Biochemist: The target is a phosphoribosyltransferase domain-containing protein from Pseudonocardiaceae, and the sequence may be one domain of it: MLADLVVPIALAEQSKQFAHELRQYKDGRDDIRRRLYIGLTAVLAEFLRLHERCLAVAAGVEVFERVTYVPSTRSRQPHPLVRMLDEAILQTKSRFVQVLEPRKGTSADRVVVADRFSVRQDVAGLSILLVDDVWTTGSRMQSASVALKNAGAAKVVGLVLGRWFDDDYPPARAYLRNAKAEPFDWGRCCLGRSGLGRC
The starting nanobody, numbered sequentially along the chain: QVQLVESGGGLVQPGGSLRLSCVASGFTFDVLMINWFRQAPGKEREFVAGVRWRTNDPYYADSVKGRFTVSRDDAKNTVYLQMNSLKPEDTGVYYCKRIGLNNADDLWGQGTQVTVSS
Structures and binding changes alike are computed here, and no measurement has confirmed them. In the first trial, does the mutation Met33 to Gln, in CDR1, strengthen how the binder holds onto the target?

Structural biologist: No, binding is predicted to get weaker, so the starting design stays the working design. Met33 rests against the target's Glu65, Gly125 and Leu126. Gln33 has no reliably modelled position, so its contacts can't be read. One likely reason is that a polar side chain suits the neighborhood of Leu126 less well than a nonpolar one.

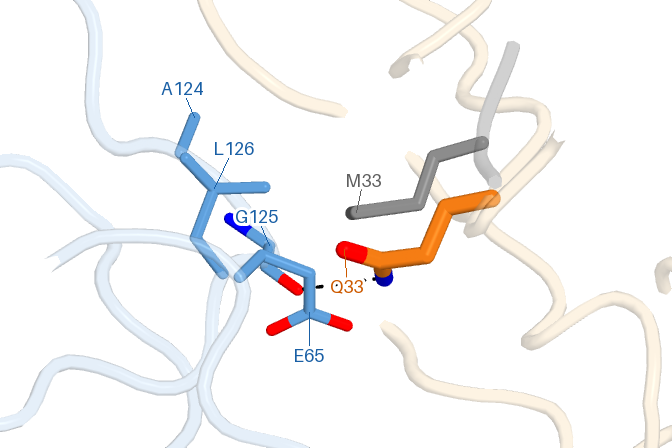
Met33 to Gln near the target's Glu65, Ala124, Gly125 and Leu126, with the old side chain gray, the new one orange and target residues blue. Dashes in these pictures mark polar contacts in a single prediction; the discussion ignores those that don't recur across predictions.

Biochemist: Next door in CDR1, tell me whether Ile34 to Met affects how the binder binds the target.

Structural biologist: It seems to: binding is predicted to weaken, and the working design is unchanged. Ile34 has no steady contact with the target, and Met34 can't be placed with confidence. The contacts therefore don't explain the loss.

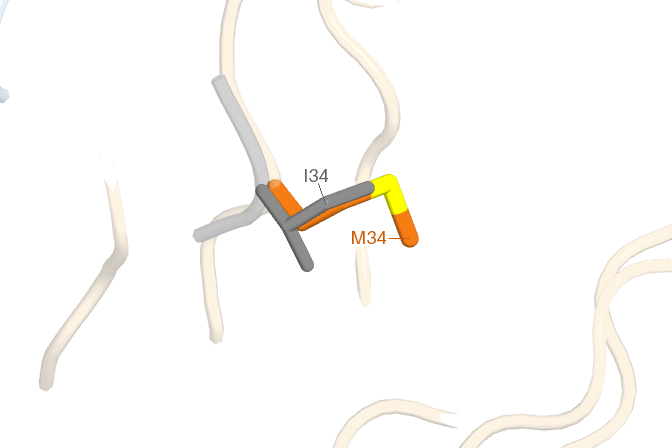
Ile34 to Met, with no target residue close enough to be drawn.

Biochemist: Now a trial with two mutations, Arg54 to Lys in CDR2 and Asn103 to Lys in CDR3. Should I expect the pair to boost binding?

Structural biologist: Yes, a boost is predicted, and this pair becomes the working design. Arg54 has only a marginal contact with the target's Glu62, while Lys54 sits against it and forms a salt bridge. Asn103 touches Arg66 and Val97, shares a backbone-to-backbone hydrogen bond with Ser94, and reaches the backbone of Phe96 with its side chain. Lys103 keeps both hydrogen bonds, adds one to the backbone of Lys93, and gains a salt bridge with Asp86. Elsewhere, the binder's Arg52 loses its salt bridge with Glu65. The new charge pairs probably help, but the trial can't divide the credit between the two lysines.

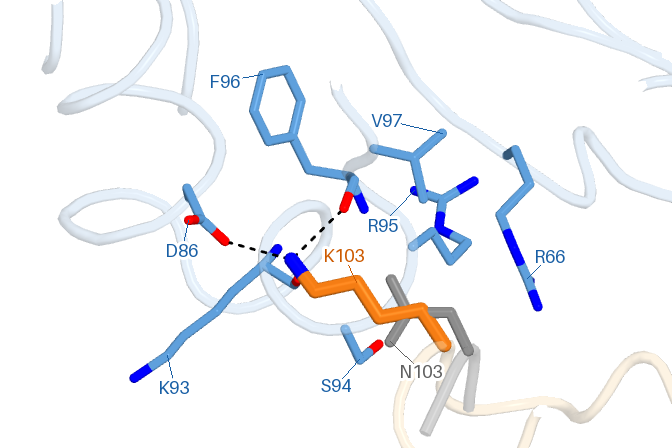
Asn103 to Lys near the target's Arg66, Asp86, Lys93, Ser94, Arg95, Phe96 and Val97.

Biochemist: Starting from that design, classify the variant with Leu32 to Val in CDR1 and Lys103 to Phe in CDR3: affinity-enhancing, affinity-reducing or neutral?

Structural biologist: Affinity-reducing, by a large predicted margin, so it is not carried forward. Leu32 lies against the target's Glu65, and Lys103 has the salt bridge with Asp86 and the hydrogen bonds just described. Neither replacement has a dependable modelled position. Phenylalanine has no charge to offer Asp86, which may be part of the problem, though the two mutations aren't separated.

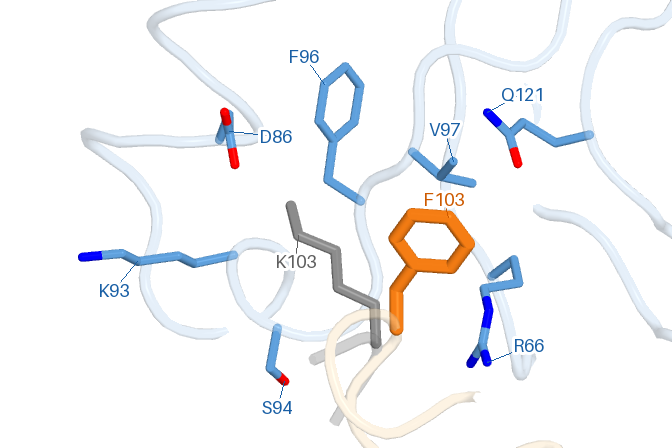
Lys103 to Phe near the target's Arg66, Asp86, Lys93, Ser94, Phe96, Val97 and Gln121.

Biochemist: Does combining Arg52 to Val in CDR2 with Asn102 to Lys in CDR3 strengthen the hold on the target?

Structural biologist: No, binding is predicted to get much weaker, and the working design stands. Arg52 uses its side chain to hydrogen-bond to the backbone of the target's Gly125, and Asn102 sits against Ser94. The new side chains can't be placed reliably. Valine's side chain can't hydrogen-bond, so that link is presumably lost. How much Lys102 contributes is unknown.

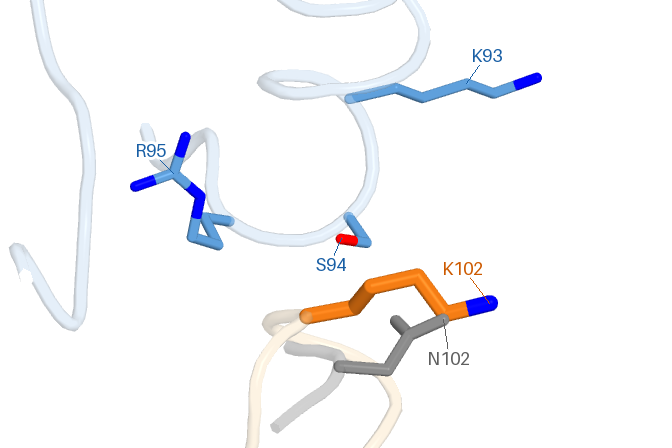
Asn102 to Lys near the target's Lys93, Ser94 and Arg95, with the variant laid onto the earlier design's pose.

Biochemist: Then take position 102 alone. Tell me whether Asn102 to Leu affects binding.

Structural biologist: It seems to: binding is predicted to weaken, and the mutation is dropped. Asn102 rests against the target's Ser94, whereas Leu102 makes only slight contact with Ser94 and Arg66. A nonpolar side chain probably gains little beside these two polar residues.

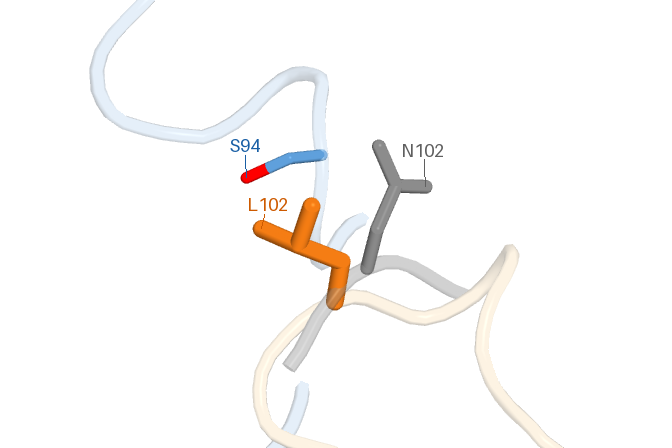
Asn102 to Leu near the target's Ser94.

Biochemist: Should I expect a boost from Leu32 to Ser in CDR1 together with Lys103 to Trp in CDR3?

Structural biologist: No, expect a large decline, according to the predictions; the working design remains. Leu32's contact with the target's Glu65 and Lys103's salt bridge with Asp86 are both at stake, and neither new residue has a trustworthy position. Tryptophan is bulky and uncharged, so it can't replace the lysine's charge pairing. The pair still leaves the blame undivided.

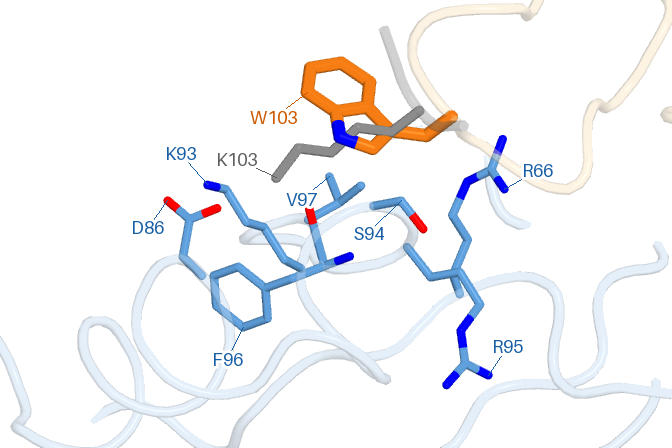
Lys103 to Trp near the target's Arg66, Asp86, Lys93, Ser94, Arg95, Phe96 and Val97.

Biochemist: Classify the variant carrying Lys54 to Glu in CDR2 and Asp106 to Asn in CDR3.

Structural biologist: Affinity-reducing, again with a large predicted drop, so neither mutation is kept. Lys54 forms a salt bridge with the target's Glu62; Glu54 puts a second negative charge near it. Asp106 forms a salt bridge with Arg66, which Asn106 reduces to a hydrogen bond. Both changes weaken charge pairing, a plausible cause, but their shares can't be told apart.

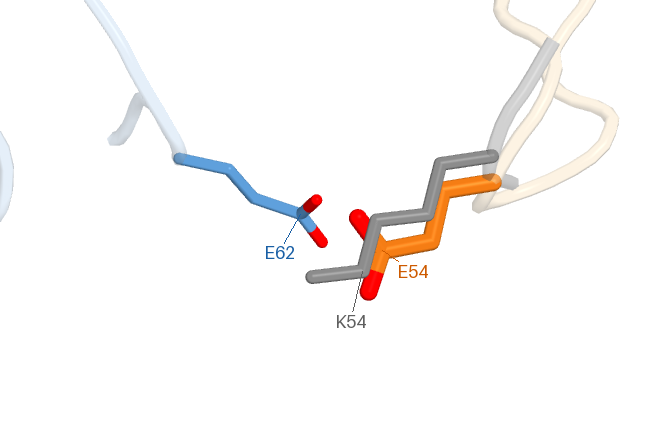
Lys54 to Glu near the target's Glu62.

Biochemist: Back to CDR1. Does Met33 to Gly strengthen the binder's hold?

Structural biologist: No, binding is predicted to get weaker, and Met33 stays. Its side chain touches the target's Glu65, Gly125 and Leu126, while Gly33 has no steady contact. The likely reason is simple: glycine has no side chain to fill that space.

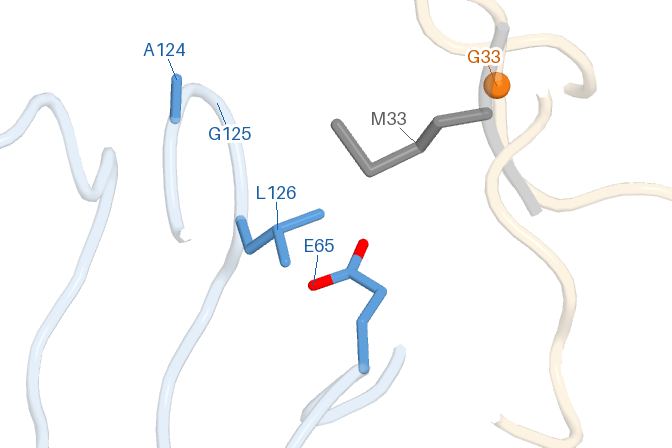
Met33 to Gly near the target's Glu65, Ala124, Gly125 and Leu126.

Biochemist: And Met33 to Leu? Tell me whether that affects how the binder binds the target.

Structural biologist: It seems to: binding is predicted to improve, and Leu33 enters the working design. Leu33 keeps the contacts with the target's Gly125 and Leu126 but gives up Glu65. Around it, Arg52 regains its salt bridge with Glu65, and Leu101 gains a backbone hydrogen bond to Arg66 and contact with Arg95. Lys103 loses its contact with Phe96's side chain. Leucine probably works because it stays nonpolar against Leu126.

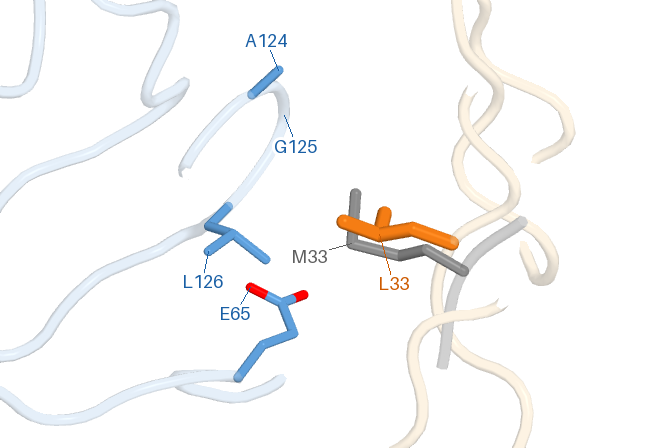
Met33 to Leu near the target's Glu65, Ala124, Gly125 and Leu126.

Biochemist: With Leu33 in place, should I expect Arg52 to Gln in CDR2 plus Gly100 to Glu in CDR3 to boost binding?

Structural biologist: No, a large decline is predicted, and the working design is unchanged. Arg52 now has both a salt bridge with the target's Glu65 and a hydrogen bond to the backbone of Gly125. Gly100 hydrogen-bonds to Arg66 through its own backbone. The replacements can't be placed confidently. Glutamine is neutral, so it can't form the salt bridge, but the effect of Glu100 isn't isolated.

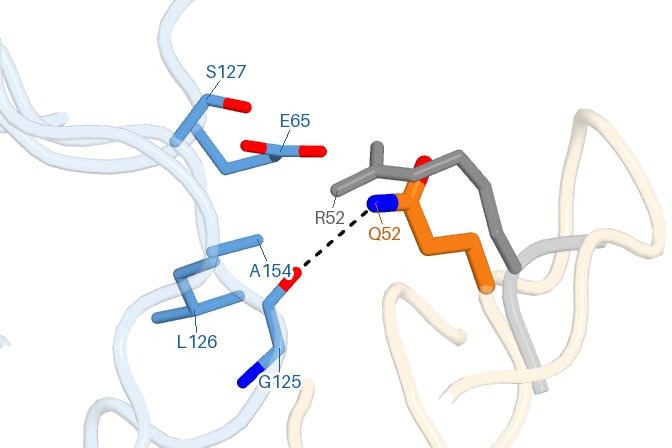
Arg52 to Gln near the target's Glu65, Gly125, Leu126, Ser127 and Ala154.

Biochemist: Classify Lys54 to Gln in CDR2 combined with Lys103 to Tyr in CDR3.

Structural biologist: Affinity-reducing, with a large predicted loss; both lysines stay. Gln54 has only a marginal contact with the target's Glu62 and no salt bridge. Tyr103 keeps the backbone pairing with Ser94, touches Arg66 and Val97, and hydrogen-bonds to Gln121. It gives up the salt bridge with Asp86 and the hydrogen bonds to the backbones of Lys93 and Phe96. Leu101 also loses its backbone hydrogen bond to Arg66. Losing two positive charges beside acidic residues probably matters.

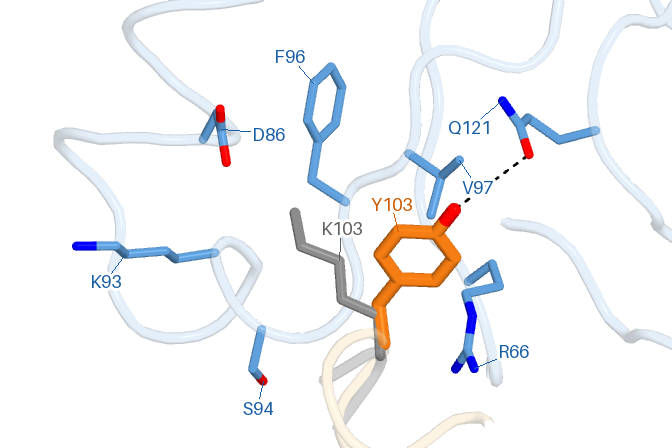
Lys103 to Tyr near the target's Arg66, Asp86, Lys93, Ser94, Phe96, Val97 and Gln121.

Biochemist: Does the CDR3 pair Leu101 to Arg and Lys103 to Asn strengthen the hold on the target?

Structural biologist: No, binding is predicted to stay roughly where it was, so the pair isn't adopted. Leu101's backbone hydrogen bond to the target's Arg66 disappears, and Arg101 has only faint contact with Arg66 and Arg95. Asn103 loses the salt bridge with Asp86 but hydrogen-bonds to Arg66 and to the backbones of Ser94 and Phe96. It also keeps the backbone pairing with Ser94, to which Asn102 adds a hydrogen bond. The new hydrogen bonds may offset the losses.

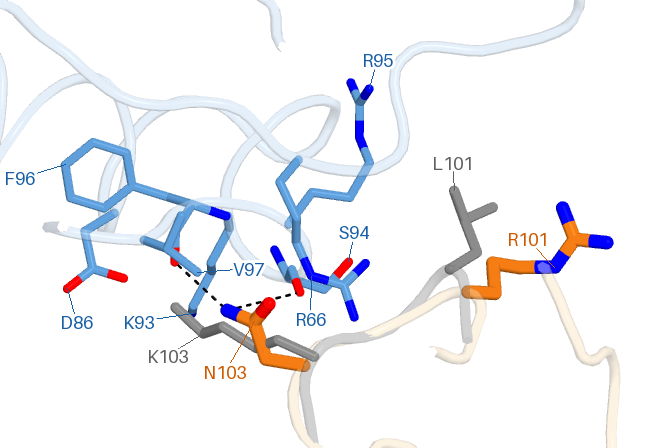
Leu101 to Arg and Lys103 to Asn near the target's Arg66, Asp86, Lys93, Ser94, Arg95, Phe96 and Val97.

Biochemist: Tell me whether Leu33 to Phe with Asn35 to Pro, both in CDR1, affects binding.

Structural biologist: It seems to: binding is predicted to weaken greatly, and the working design stays. Phe33 still touches the target's Gly125 and Leu126. Asn35's side chain hydrogen-bonds to the backbone of Ala124, which Pro35 can't do. Lys97 also loses its salt bridge with Asp122, and Leu101 loses its contacts with Arg66 and Arg95. New contacts from Phe47, Arg52 and Tyr59 don't appear to compensate. The loss at position 35 is a reasonable suspect, not an isolated cause.

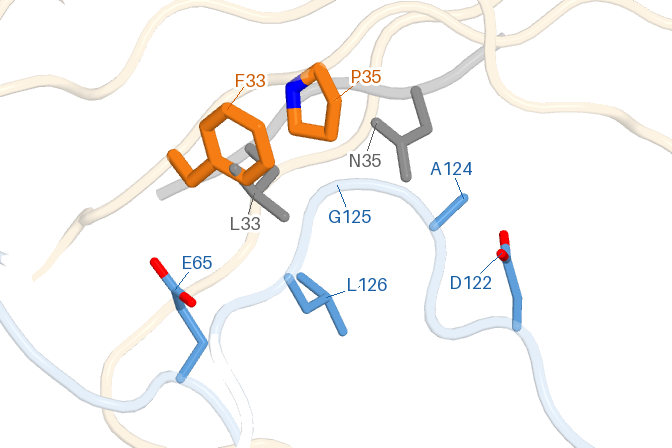
Leu33 to Phe and Asn35 to Pro near the target's Glu65, Asp122, Ala124, Gly125 and Leu126.

Biochemist: Should I expect a boost from Leu33 to Pro in CDR1 and Ile99 to Gln in CDR3?

Structural biologist: No, a large decline is predicted, and neither is carried forward. Leu33 and Ile99 both rest against the target's Leu126. Their replacements have no reliable modelled positions. Gln99 puts a polar side chain where a nonpolar one met leucine, which may hurt, but Pro33 could be equally responsible.

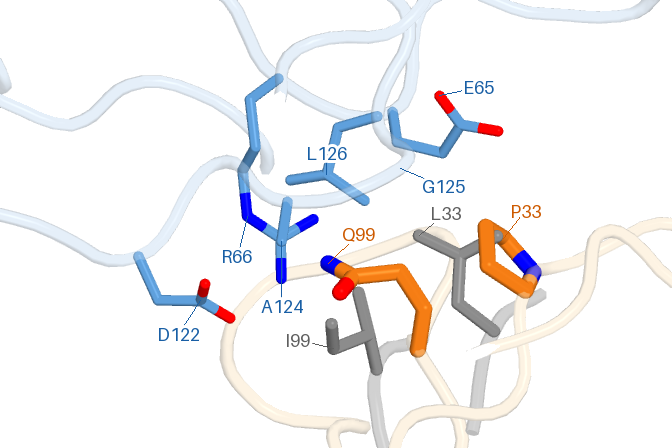
Leu33 to Pro and Ile99 to Gln near the target's Glu65, Arg66, Asp122, Ala124, Gly125 and Leu126.

Biochemist: Classify Tyr59 to His in CDR2 with Lys103 to Ser in CDR3.

Structural biologist: Affinity-reducing, by a large predicted margin, so the working design holds. His59 keeps Tyr59's contact with the target's Gly125. Ser103 keeps the backbone pairing with Ser94, but loses the salt bridge with Asp86 and the hydrogen bonds to the backbones of Lys93 and Phe96. Leu101 loses its contacts with Arg66 and Arg95. Serine is short and uncharged, a likely handicap here, though His59 isn't cleared.

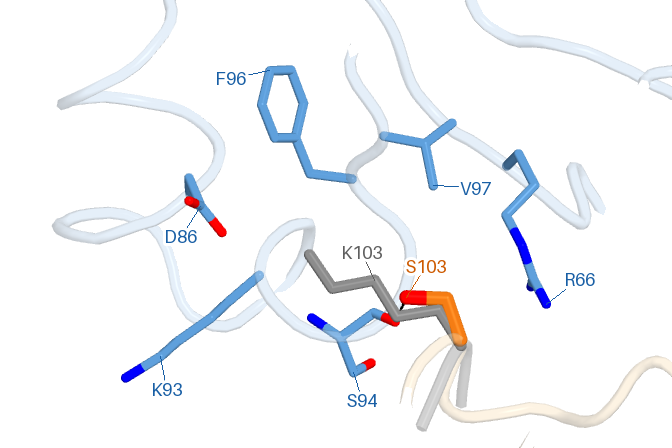
Lys103 to Ser near the target's Arg66, Asp86, Lys93, Ser94, Phe96 and Val97.

Biochemist: Does Leu32 to Arg with Ile34 to Met, both in CDR1, strengthen binding?

Structural biologist: Yes, it is predicted to strengthen binding, and the pair joins the working design. Leu32 only rests against the target's Glu65; Arg32 keeps that contact and forms salt bridges with Glu62 and Glu65. Met34, like Ile34, has no steady contact. Leu101 also gains contact with Val63. Arginine's positive charge beside two acids is the likeliest help. Met34 alone was predicted to weaken the starting design, but that was a different background, so the credit isn't settled.

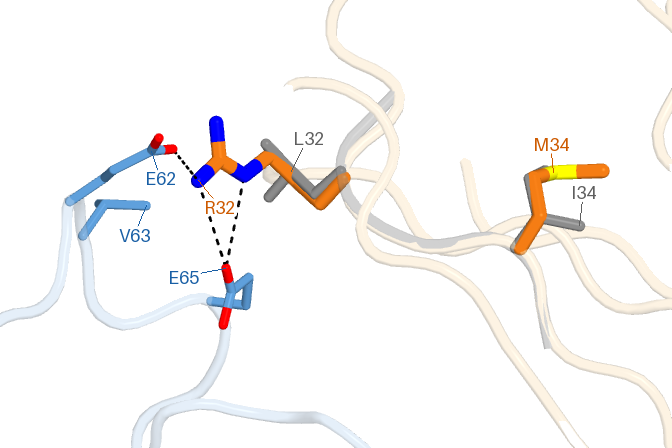
Leu32 to Arg and Ile34 to Met near the target's Glu62, Val63 and Glu65.

Biochemist: On that design, tell me whether Gly100 to Thr with Asn102 to Asp, both in CDR3, affects binding.

Structural biologist: It doesn't appear to: predicted binding is about the same, and the pair isn't adopted. Thr100 keeps the backbone hydrogen bond to the target's Arg66, and Asp102 still rests against Ser94. Leu101 trades its contact with Arg95 for one with Glu65. With the main contacts kept, little change seems reasonable.

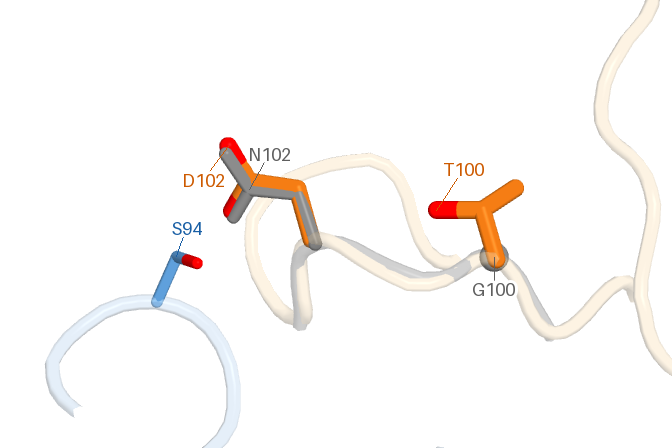
Gly100 to Thr and Asn102 to Asp near the target's Ser94.

Biochemist: So which design is best overall, and what does this target want from a binder?

Structural biologist: The best is the design with Arg32, Leu33, Met34, Lys54 and Lys103, predicted to bind far better than the start: QVQLVESGGGLVQPGGSLRLSCVASGFTFDVRLMNWFRQAPGKEREFVAGVRWKTNDPYYADSVKGRFTVSRDDAKNTVYLQMNSLKPEDTGVYYCKRIGLNKADDLWGQGTQVTVSS

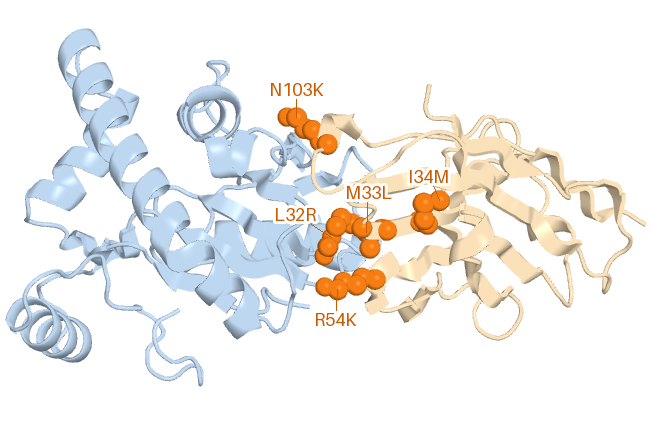
The whole final complex, with the target pale blue, the binder pale orange, and the side chains that differ from the start shown as orange spheres.

Structural biologist: The predictions favor positive charge facing the target's acids: Arg32 and Arg52 toward Glu62 and Glu65, Lys54 toward Glu62, Lys97 toward Asp122, and Lys103 toward Asp86. Asp106 supplies the opposite charge for Arg66. Position 33 favors a medium-sized nonpolar side chain against Gly125 and Leu126: leucine beats methionine, while glutamine and glycine, each tested alone, do worse.

At 103, phenylalanine, tryptophan, tyrosine and serine all appear in much weaker variants, but always with a partner mutation. Asparagine, paired with Arg101, holds level, so lysine isn't strictly required. At 102, stay polar: leucine alone weakens binding, and aspartate is tolerated alongside Thr100, but lysine appears in a poor pair. Keep Asn35 for its hydrogen bond to Ala124's backbone and Ile99 for its nonpolar contact with Leu126, though each was changed only alongside another residue. Avoid an acid at 54, where it would face Glu62, with the same caution about paired mutations.